# Side-chain requirements for a nanobody against D-aminoacyl-tRNA deacylase

An exposed helix poses a chemical problem: a binder must displace water from polar side chains and replace the hydrogen bonds it removes. The site studied on D-aminoacyl-tRNA deacylase was such a surface, mixing acidic, basic and nonpolar groups along a helix and the adjoining loop. All structures and outcomes described here were computational predictions, untested by experiment.

Target sequence: MVALIQRVKESWVKIDGTEIAKIGKGYNILLGVMKEDTTKDIEKLIKKIVKLRLFPNESGKMDKNILEVKGSVLVVSQFTLAGNAKKGNRPDFTAAMPPKEAKELYDHFCQKLSLHLPVQTGLFGAMMEVGIINDGPVTLILDSKKL

Starting nanobody, numbered sequentially along the chain: EVQLVESGGGLVQPGGSLRLSCAASGRTFSELVLAWYRQAPGKGRELVAGISKYGDALYADSVKGRFTISRDNAKNTLYLQMNSLRPEDTAVYYCAASERRYLSRYGYYEENFEYWGQGTLVTVSS

Backbone model:
Amino acid sequence: MVALIQRVKESWVKIDGTEIAKIGKGYNILLGVMKEDTTKDIEKLIKKIVKLRLFPNESGKMDKNILEVKGSVLVVSQFTLAGNAKKGNRPDFTAAMPPKEAKELYDHFCQKLSLHLPVQTGLFGAMMEVGIINDGPVTLILDSKKL
Amino acid sequence: EVQLVESGGGLVQPGGSLRLSCAASGRTFSELVLAWYRQAPGKGRELVAGISKYGDALYADSVKGRFTISRDNAKNTLYLQMNSLRPEDTAVYYCAASERRYLSRYGYYEENFEYWGQGTLVTVSS
């Protein structure tokens, strides 16, 4: 399971011009659910995300986690993180989990994360306009299979 | 609509155990966020434990390690296993349910639950 994490000043989701979710300070997370992912992959990512020290302390060094700064998370499903373009210019997405199963793990990820901090979500499978105001910028990719 | 009925309350000695049950009728629990609340005499209702549709649990600090929330979606039943009971656990215990998507640490106030049982009394005394 892959999480692309961006530190944000604010982030939002719009569908057909209507804002359905918004956060201030925190993370925008693009979440890709892969074939063979299980709840174990969710648990590895949640543990890491809660503890990551990506926010500055009083001296400007990245030292504080998202809980210490009372940040929020916006979680957006992104199956295209499974994309492989090694064999030509049309990406292959066969590493992505099928939509029904992927939605269940995505929803469970959001549920487990909600036990720790405020969570907003996009709409799984929808065409979304995602606004991301990077803070820094600071971007990190977590792969549950490499943790 | 869902109707909730608690059972399993009673008198128990300090250090004892009880198991509370909450049966639902009208619709299934499977998509609901579920919780146990309690109200001691002269106090407001407080969260004891919550459980997501996936079985992820949240506990009040005062009961953590002693109480276990669980659900059986096939039997449409919510449980609370209460171990190492103390006099301070004396209260009316309520089953609650919500149509919310997620159990959140920031969203377990009683106004966030649409469905409530009538309560079952638990008395812990020697």

Two binder loops met the helix. From CDR2, Ser52, Tyr54 and Asp56 gathered around target Gln111 and its neighbours. From CDR3, Arg101, Tyr102, Leu103, Arg105 and Tyr106 followed the target from Asp107 to Pro118. Each mutant was made from, and compared with, the current lead, initially this nanobody.

## CDR2 and CDR3 on the helix face

Changing tyrosine 54 to asparagine and leucine 103 to glutamine appeared strongly detrimental to predicted binding. Binder Tyr54 had hydrogen-bonded to target Glu104 and rested against Asp107, His108 and Gln111, while binder Leu103 had covered target Leu115. The mutant could not be placed reliably and was discarded. Two polar amides probably made poor replacements for these packing surfaces, although their effects were not separated.

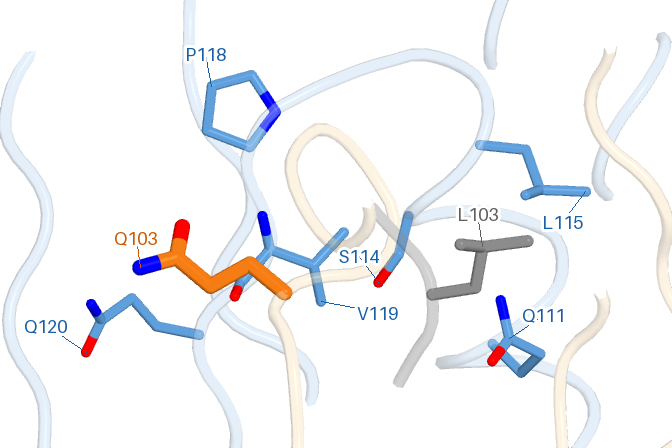
Leucine 103 to glutamine, overlaid on the earlier pose near target Gln111, Ser114 and Leu115, with the old side chain gray, the new one orange and target residues blue. Dashes in these pictures mark polar contacts in a single prediction; the description keeps to bonds found in a majority of the models.

The modelled reading of arginine 101 to lysine, tyrosine 102 to glutamate, leucine 103 to tyrosine and serine 104 to histidine was a probable loss in affinity. The binder shifted, positions 101 and 102 lost their bonds to target Asp107, and the new Tyr103 settled against target Ile20 and Leu123. Binder Lys53 gained a salt bridge to target Glu104, but CDR3 gave up contacts with target Ser114, Leu117 and Pro118. Repulsion between the new glutamate and Asp107 may have encouraged the move. The starting design remained the current lead.

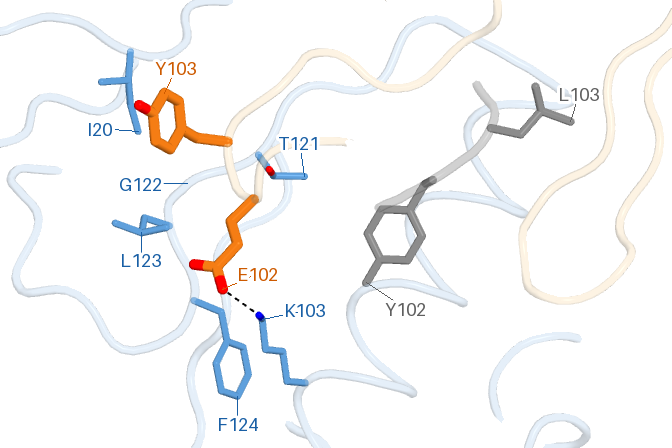
Tyrosine 102 to glutamate and leucine 103 to tyrosine near target Ile20, Thr121 and Leu123, with the old binder overlaid on the new pose.

For lysine 53 to arginine with tyrosine 54 to phenylalanine, the computed verdict was improved binding. Binder Lys53 had lacked a stable partner, whereas Arg53 formed salt bridges with target Glu104 and Asp107, an arrangement suited to its broad guanidinium group. Phe54 gave up the hydrogen bond to Glu104 but kept the ring packing, suggesting that the hydroxyl was dispensable in this setting. Both substitutions were carried forward.

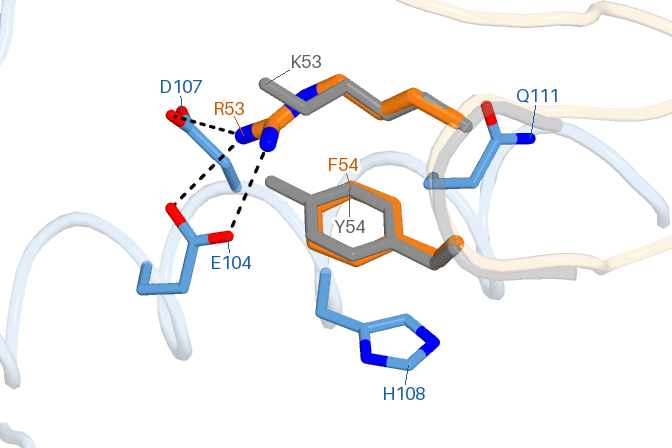
Lysine 53 to arginine and tyrosine 54 to phenylalanine beside target Glu104, Asp107, His108 and Gln111.

Aspartate 56 to serine, combined with leucine 103 to histidine, appeared very damaging to predicted binding. Binder Asp56 had hydrogen-bonded to target His108 and paired with the charge of Lys112. A short, neutral serine could not supply that salt bridge, and histidine was presumably a poorer partner for target Leu115. No dependable binding mode emerged, and the current lead stood.

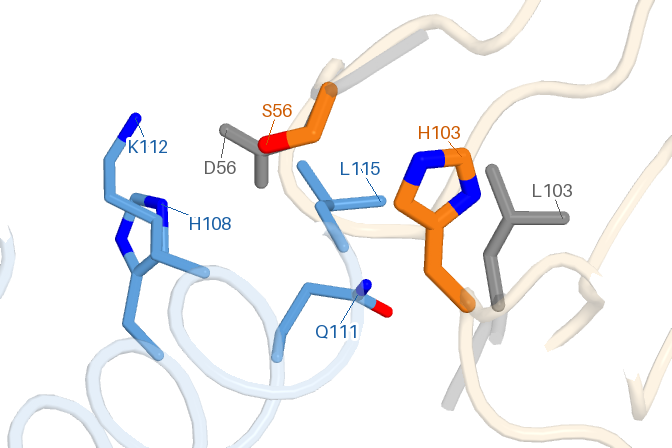
Aspartate 56 to serine and leucine 103 to histidine, overlaid on the earlier pose beside target His108, Gln111, Lys112 and Leu115.

## Around target Gln111 and Leu115

Arginine 101 to asparagine was read as a probable loss in predicted affinity and was set aside. In the current lead, binder Arg101 only grazed target Gln111, as did the asparagine, so local contacts explained little. However, the main-chain hydrogen bond between binder Arg105 and target Ser114 disappeared, hinting that position 101 influenced how the rest of CDR3 sat.

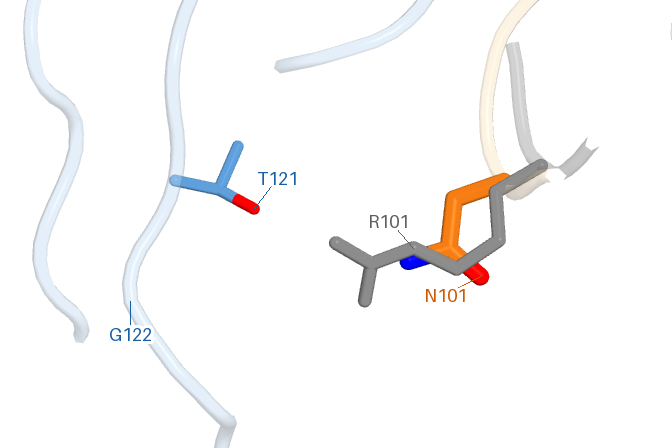
Arginine 101 to asparagine, with target Thr121 and Gly122.

The verdict on leucine 58 to tyrosine, leucine 103 to tyrosine, serine 104 to glutamate and arginine 105 to lysine was greatly worsened predicted binding. Binder Leu58 and Ser104 had only brushed the target, but Leu103 had lain against target Leu115, and binder Arg105 had bonded to the backbone of target Ser114 and Leu115. Larger side chains may have crowded this end of the helix. The mutant gave no credible complex in which to check that idea, and it was dropped.

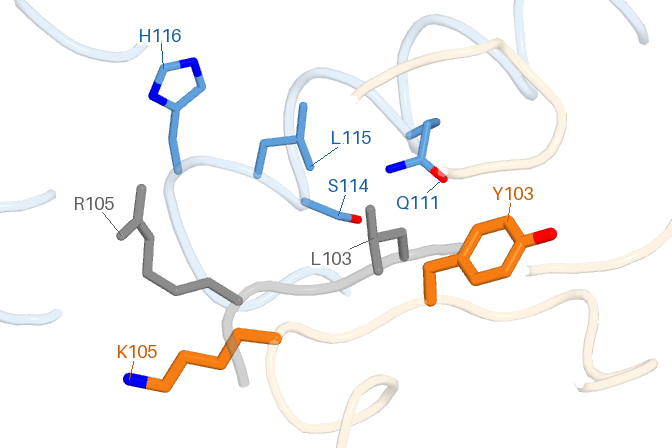
Leucine 103 to tyrosine and arginine 105 to lysine, overlaid on the earlier pose near target Gln111, Ser114, Leu115 and His116.

Tyrosine 102 to tryptophan, made alone, appeared severely detrimental to modelled binding. Binder Tyr102 had hydrogen-bonded to target Asp107 while fitting against Cys110 and Gln111. With tryptophan, the nanobody had no reliable placement, so aromatic character alone was evidently insufficient. The wider indole probably could not reproduce both the fit and the hydrogen bond, and tyrosine was retained.

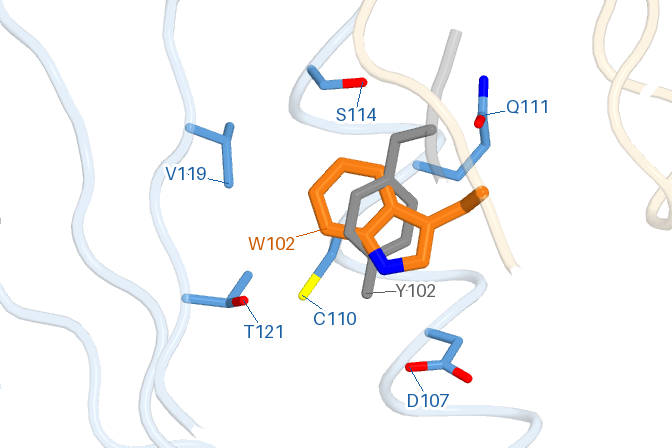
Tyrosine 102 to tryptophan among target Asp107, Cys110, Gln111 and Thr121.

For aspartate 56 to phenylalanine with leucine 103 to serine, the computed reading was a probable large loss in affinity. The pair removed the carboxylate that had served target His108 and Lys112, along with the hydrocarbon that had covered Leu115. Either mismatch in polarity could have explained why no convincing pose was found. Neither substitution was kept.

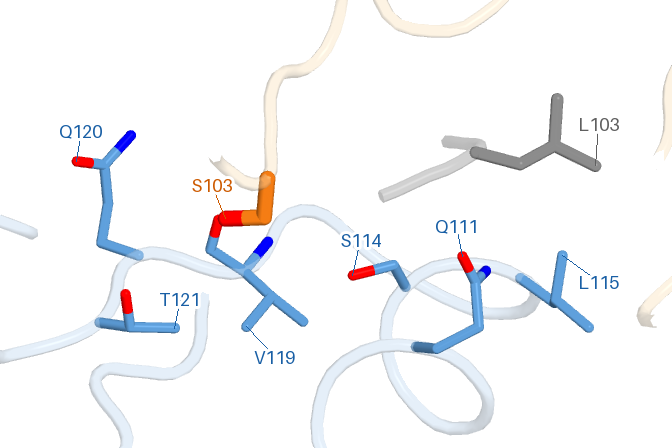
Leucine 103 to serine, overlaid on the earlier pose near target Gln111, Ser114 and Leu115.

Serine 52 to tyrosine, phenylalanine 54 to asparagine, tyrosine 102 to glutamate and arginine 105 to lysine together drew a verdict of sharply worsened predicted binding. Both rings that had flanked target Gln111 were removed, the small Ser52 beside it became bulky, and an acid replaced a hydrogen-bond donor to target Asp107. The mutant could not be positioned with confidence and was rejected, with no single cause identifiable.

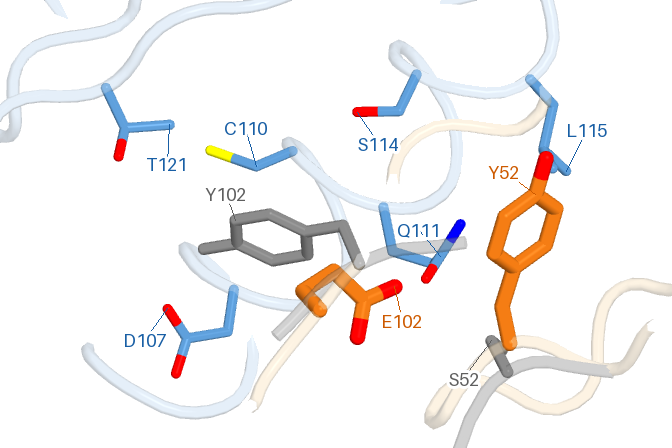
Tyrosine 102 to glutamate and serine 52 to tyrosine, overlaid on the earlier pose near target Asp107, Cys110, Gln111 and Leu115.

## The periphery and the acidic patch

Tyrosine 109 to glycine appeared beneficial to predicted binding and entered the current lead. Neither binder residue made lasting contact with the target, so the contacts did not explain the gain. Glycine allows backbone angles unfavorable to other residues and may have eased the conformation of CDR3.

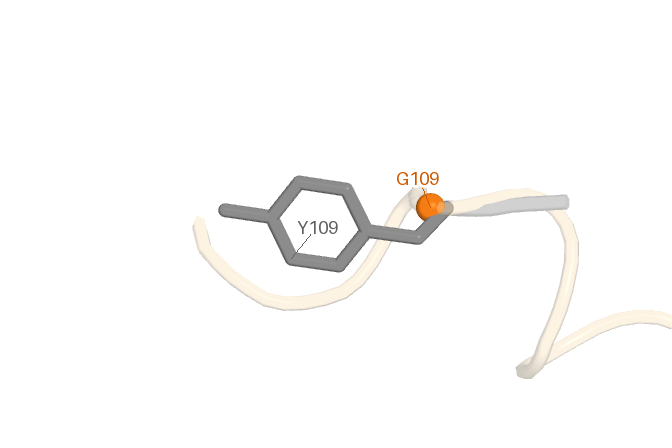
Tyrosine 109 to glycine, with no target residue close enough to be drawn.

The reading of arginine 53 to serine was a probable loss in computed affinity. The salt bridges to target Glu104 and Asp107 vanished, and serine established nothing in their place. Because this substitution was made alone, it supported the inference that a long, positive side chain suited the acidic patch. Arg53 stayed in the binder.

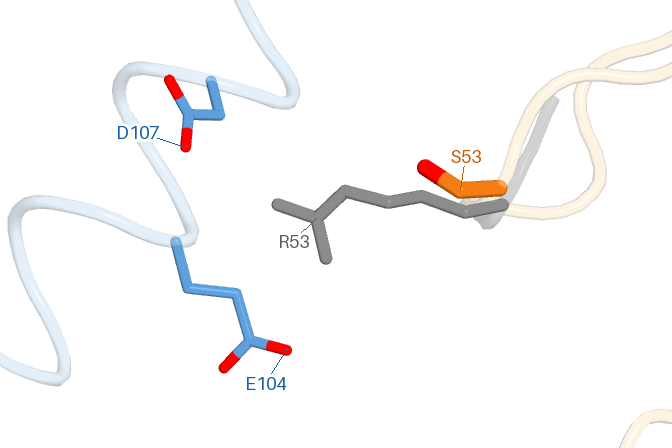
Arginine 53 to serine opposite target Glu104 and Asp107.

With serine 52 to aspartate and phenylalanine 54 to histidine, the verdict was much worse modelled binding. Both original binder residues had leaned on target Gln111, and the phenyl ring had also covered Asp107 and His108. Burying a new charge beside a more polar ring may have cost too much in lost hydration. The mutant lacked a trustworthy pose and was not pursued.

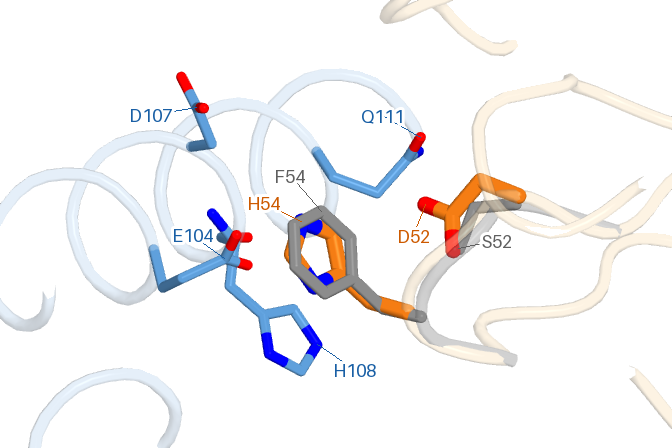
Phenylalanine 54 to histidine and serine 52 to aspartate, overlaid on the earlier pose beside target Glu104, Asp107, His108 and Gln111.

Threonine 28 to glycine, alanine 57 to threonine, tyrosine 108 to isoleucine and asparagine 112 to tyrosine appeared jointly beneficial to predicted binding. Of these binder positions, only 57 reached the target, skimming Leu115 both before and after. Elsewhere, binder Tyr106 gained a hydrogen bond to the backbone of target His116, which suggested an indirect adjustment of the loop. No substitution could be credited individually, and all four were carried forward.

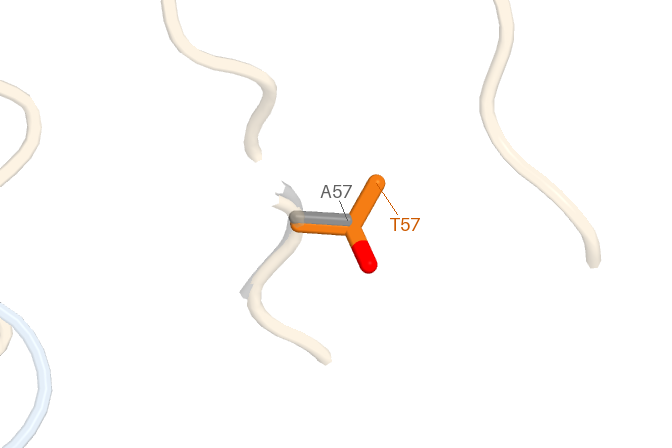
Alanine 57 to threonine, with no target residue near enough to be shown.

## The helix end and the face around target His108

Arginine 105 to tyrosine with tyrosine 106 to glycine was read as a probable loss in modelled affinity. Binder Arg105 had bonded to the backbone of target Ser114 and Leu115, whereas its replacement scarcely reached Ser114. Binder Tyr106 had spread over target His116, Leu117 and Pro118, and glycine preserved neither that packing nor the hydrogen bond to His116. The hold on the helix end had presumably loosened, and the current lead was unchanged.

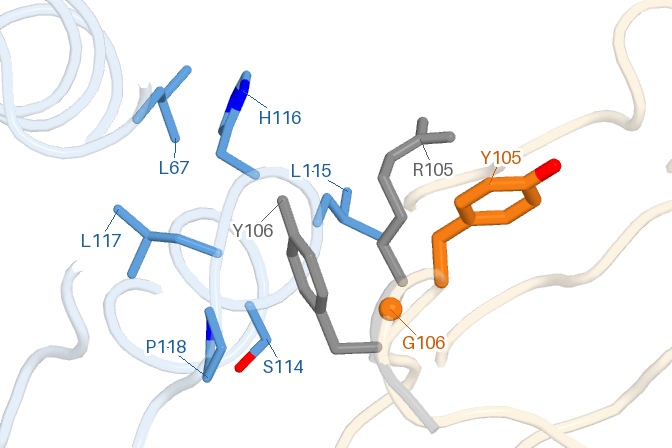
Arginine 105 to tyrosine and tyrosine 106 to glycine along target Ser114, Leu115, His116, Leu117 and Pro118.

For aspartate 56 to serine with leucine 103 to tryptophan, the predicted verdict was greatly worsened binding. Serine again removed the charge that complemented target Lys112. Tryptophan offered a large nonpolar surface for target Leu115, but it may have been too bulky or simply unable to compensate. No reliable complex was obtained, and the pair was discarded.

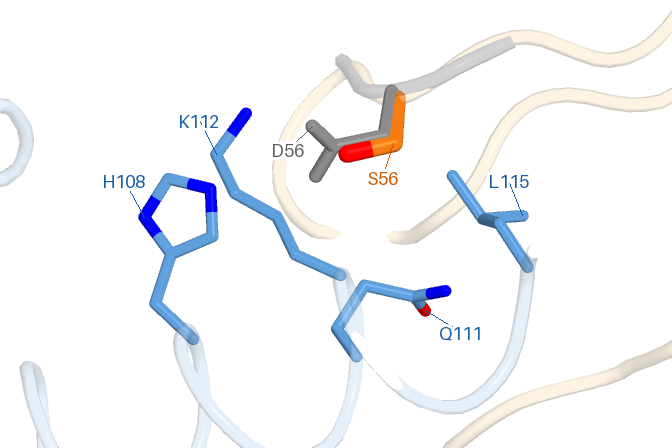
Aspartate 56 to serine, overlaid on the earlier pose beside target His108, Gln111, Lys112 and Leu115.

Phenylalanine 54 to serine appeared highly detrimental to computed binding. Removing the binder ring that had lain across target Asp107, His108 and Gln111 was enough by itself to leave the pose uncertain. This agreed with the mutants carrying asparagine or histidine here and implied a need for a broad, largely nonpolar surface. Phe54 was retained.

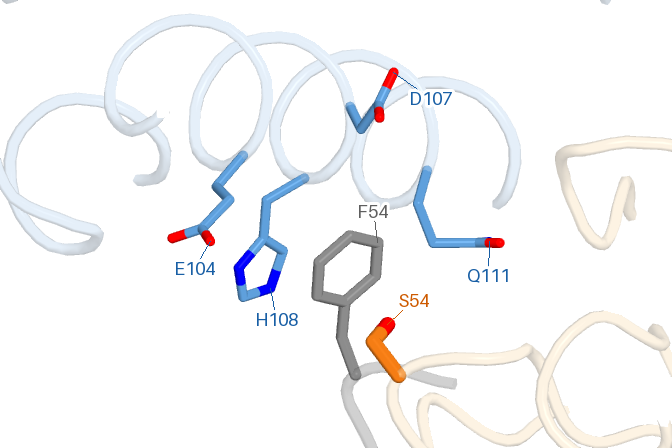
Phenylalanine 54 to serine beside target Glu104, Asp107, His108 and Gln111.

The reading of aspartate 56 to leucine with serine 104 to aspartate was a probable large loss in predicted affinity. Leucine resembled aspartate in shape but could not replace its polar bonds to target His108 and Lys112. The new acid, where binder Ser104 had lightly touched target Ser114, may have added a desolvation cost. The mutant found no well-defined position and was not adopted.

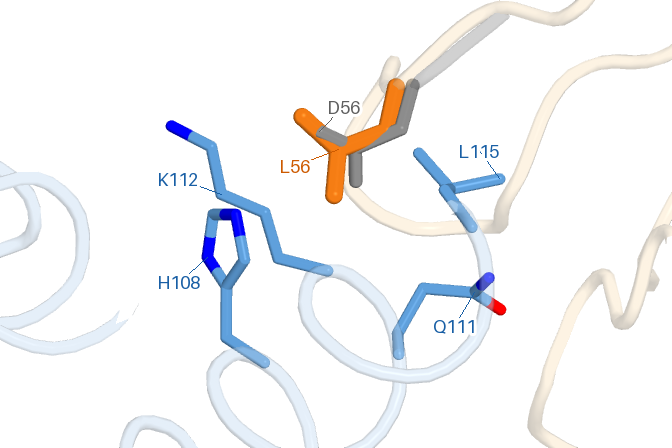
Aspartate 56 to leucine beside target His108, Gln111, Lys112 and Leu115.

## The interface as a whole

The best design combined lysine 53 to arginine, tyrosine 54 to phenylalanine, tyrosine 109 to glycine, threonine 28 to glycine, alanine 57 to threonine, tyrosine 108 to isoleucine and asparagine 112 to tyrosine. Its predicted binding was far better than that of the starting nanobody, although the interface was modelled with only moderate confidence.

Final sequence: EVQLVESGGGLVQPGGSLRLSCAASGRGFSELVLAWYRQAPGKGRELVAGISRFGDTLYADSVKGRFTISRDNAKNTLYLQMNSLRPEDTAVYYCAASERRYLSRYGIGEEYFEYWGQGTLVTVSS

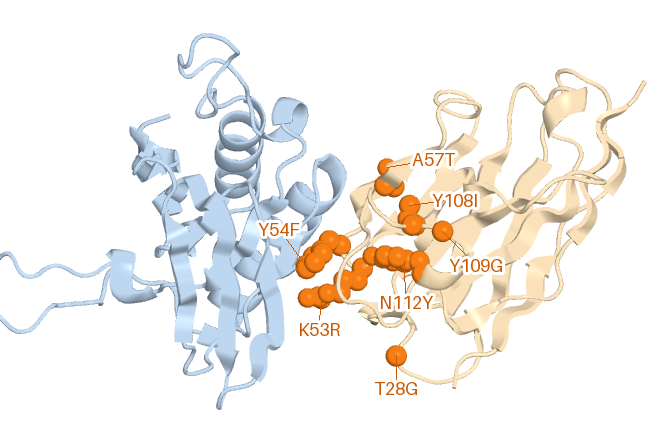
The final complex, with the target pale blue, the binder pale orange and side chains that differ from the start as orange spheres.

The predictions favored two binder rings flanking target Gln111: phenylalanine at 54, where tyrosine was also accommodated, and tyrosine at 102, whose hydroxyl reached target Asp107. Around them they favored complementary charges, with binder Arg53 facing target Glu104 and Asp107, binder Arg101 pairing with Asp107 in the final model, and binder Asp56 facing target His108 and Lys112. Toward the helix end, they favored leucine at 103 against target Leu115, arginine at 105 bonding to the target backbone, and tyrosine at 106 covering the adjoining loop. The cases for binder Asp56, Leu103, Arg105, Tyr106 and a small residue at 52 rested only on combined substitutions.

The changes to avoid, by these predictions, were small or more polar residues at binder position 54, tryptophan or an acid at 102, removal of the charges at 53, 56 or 101, and polar or bulky replacements at 103. What they favored was preserving this core, matching the acidic patch with arginine, and varying loop positions outside the direct contacts.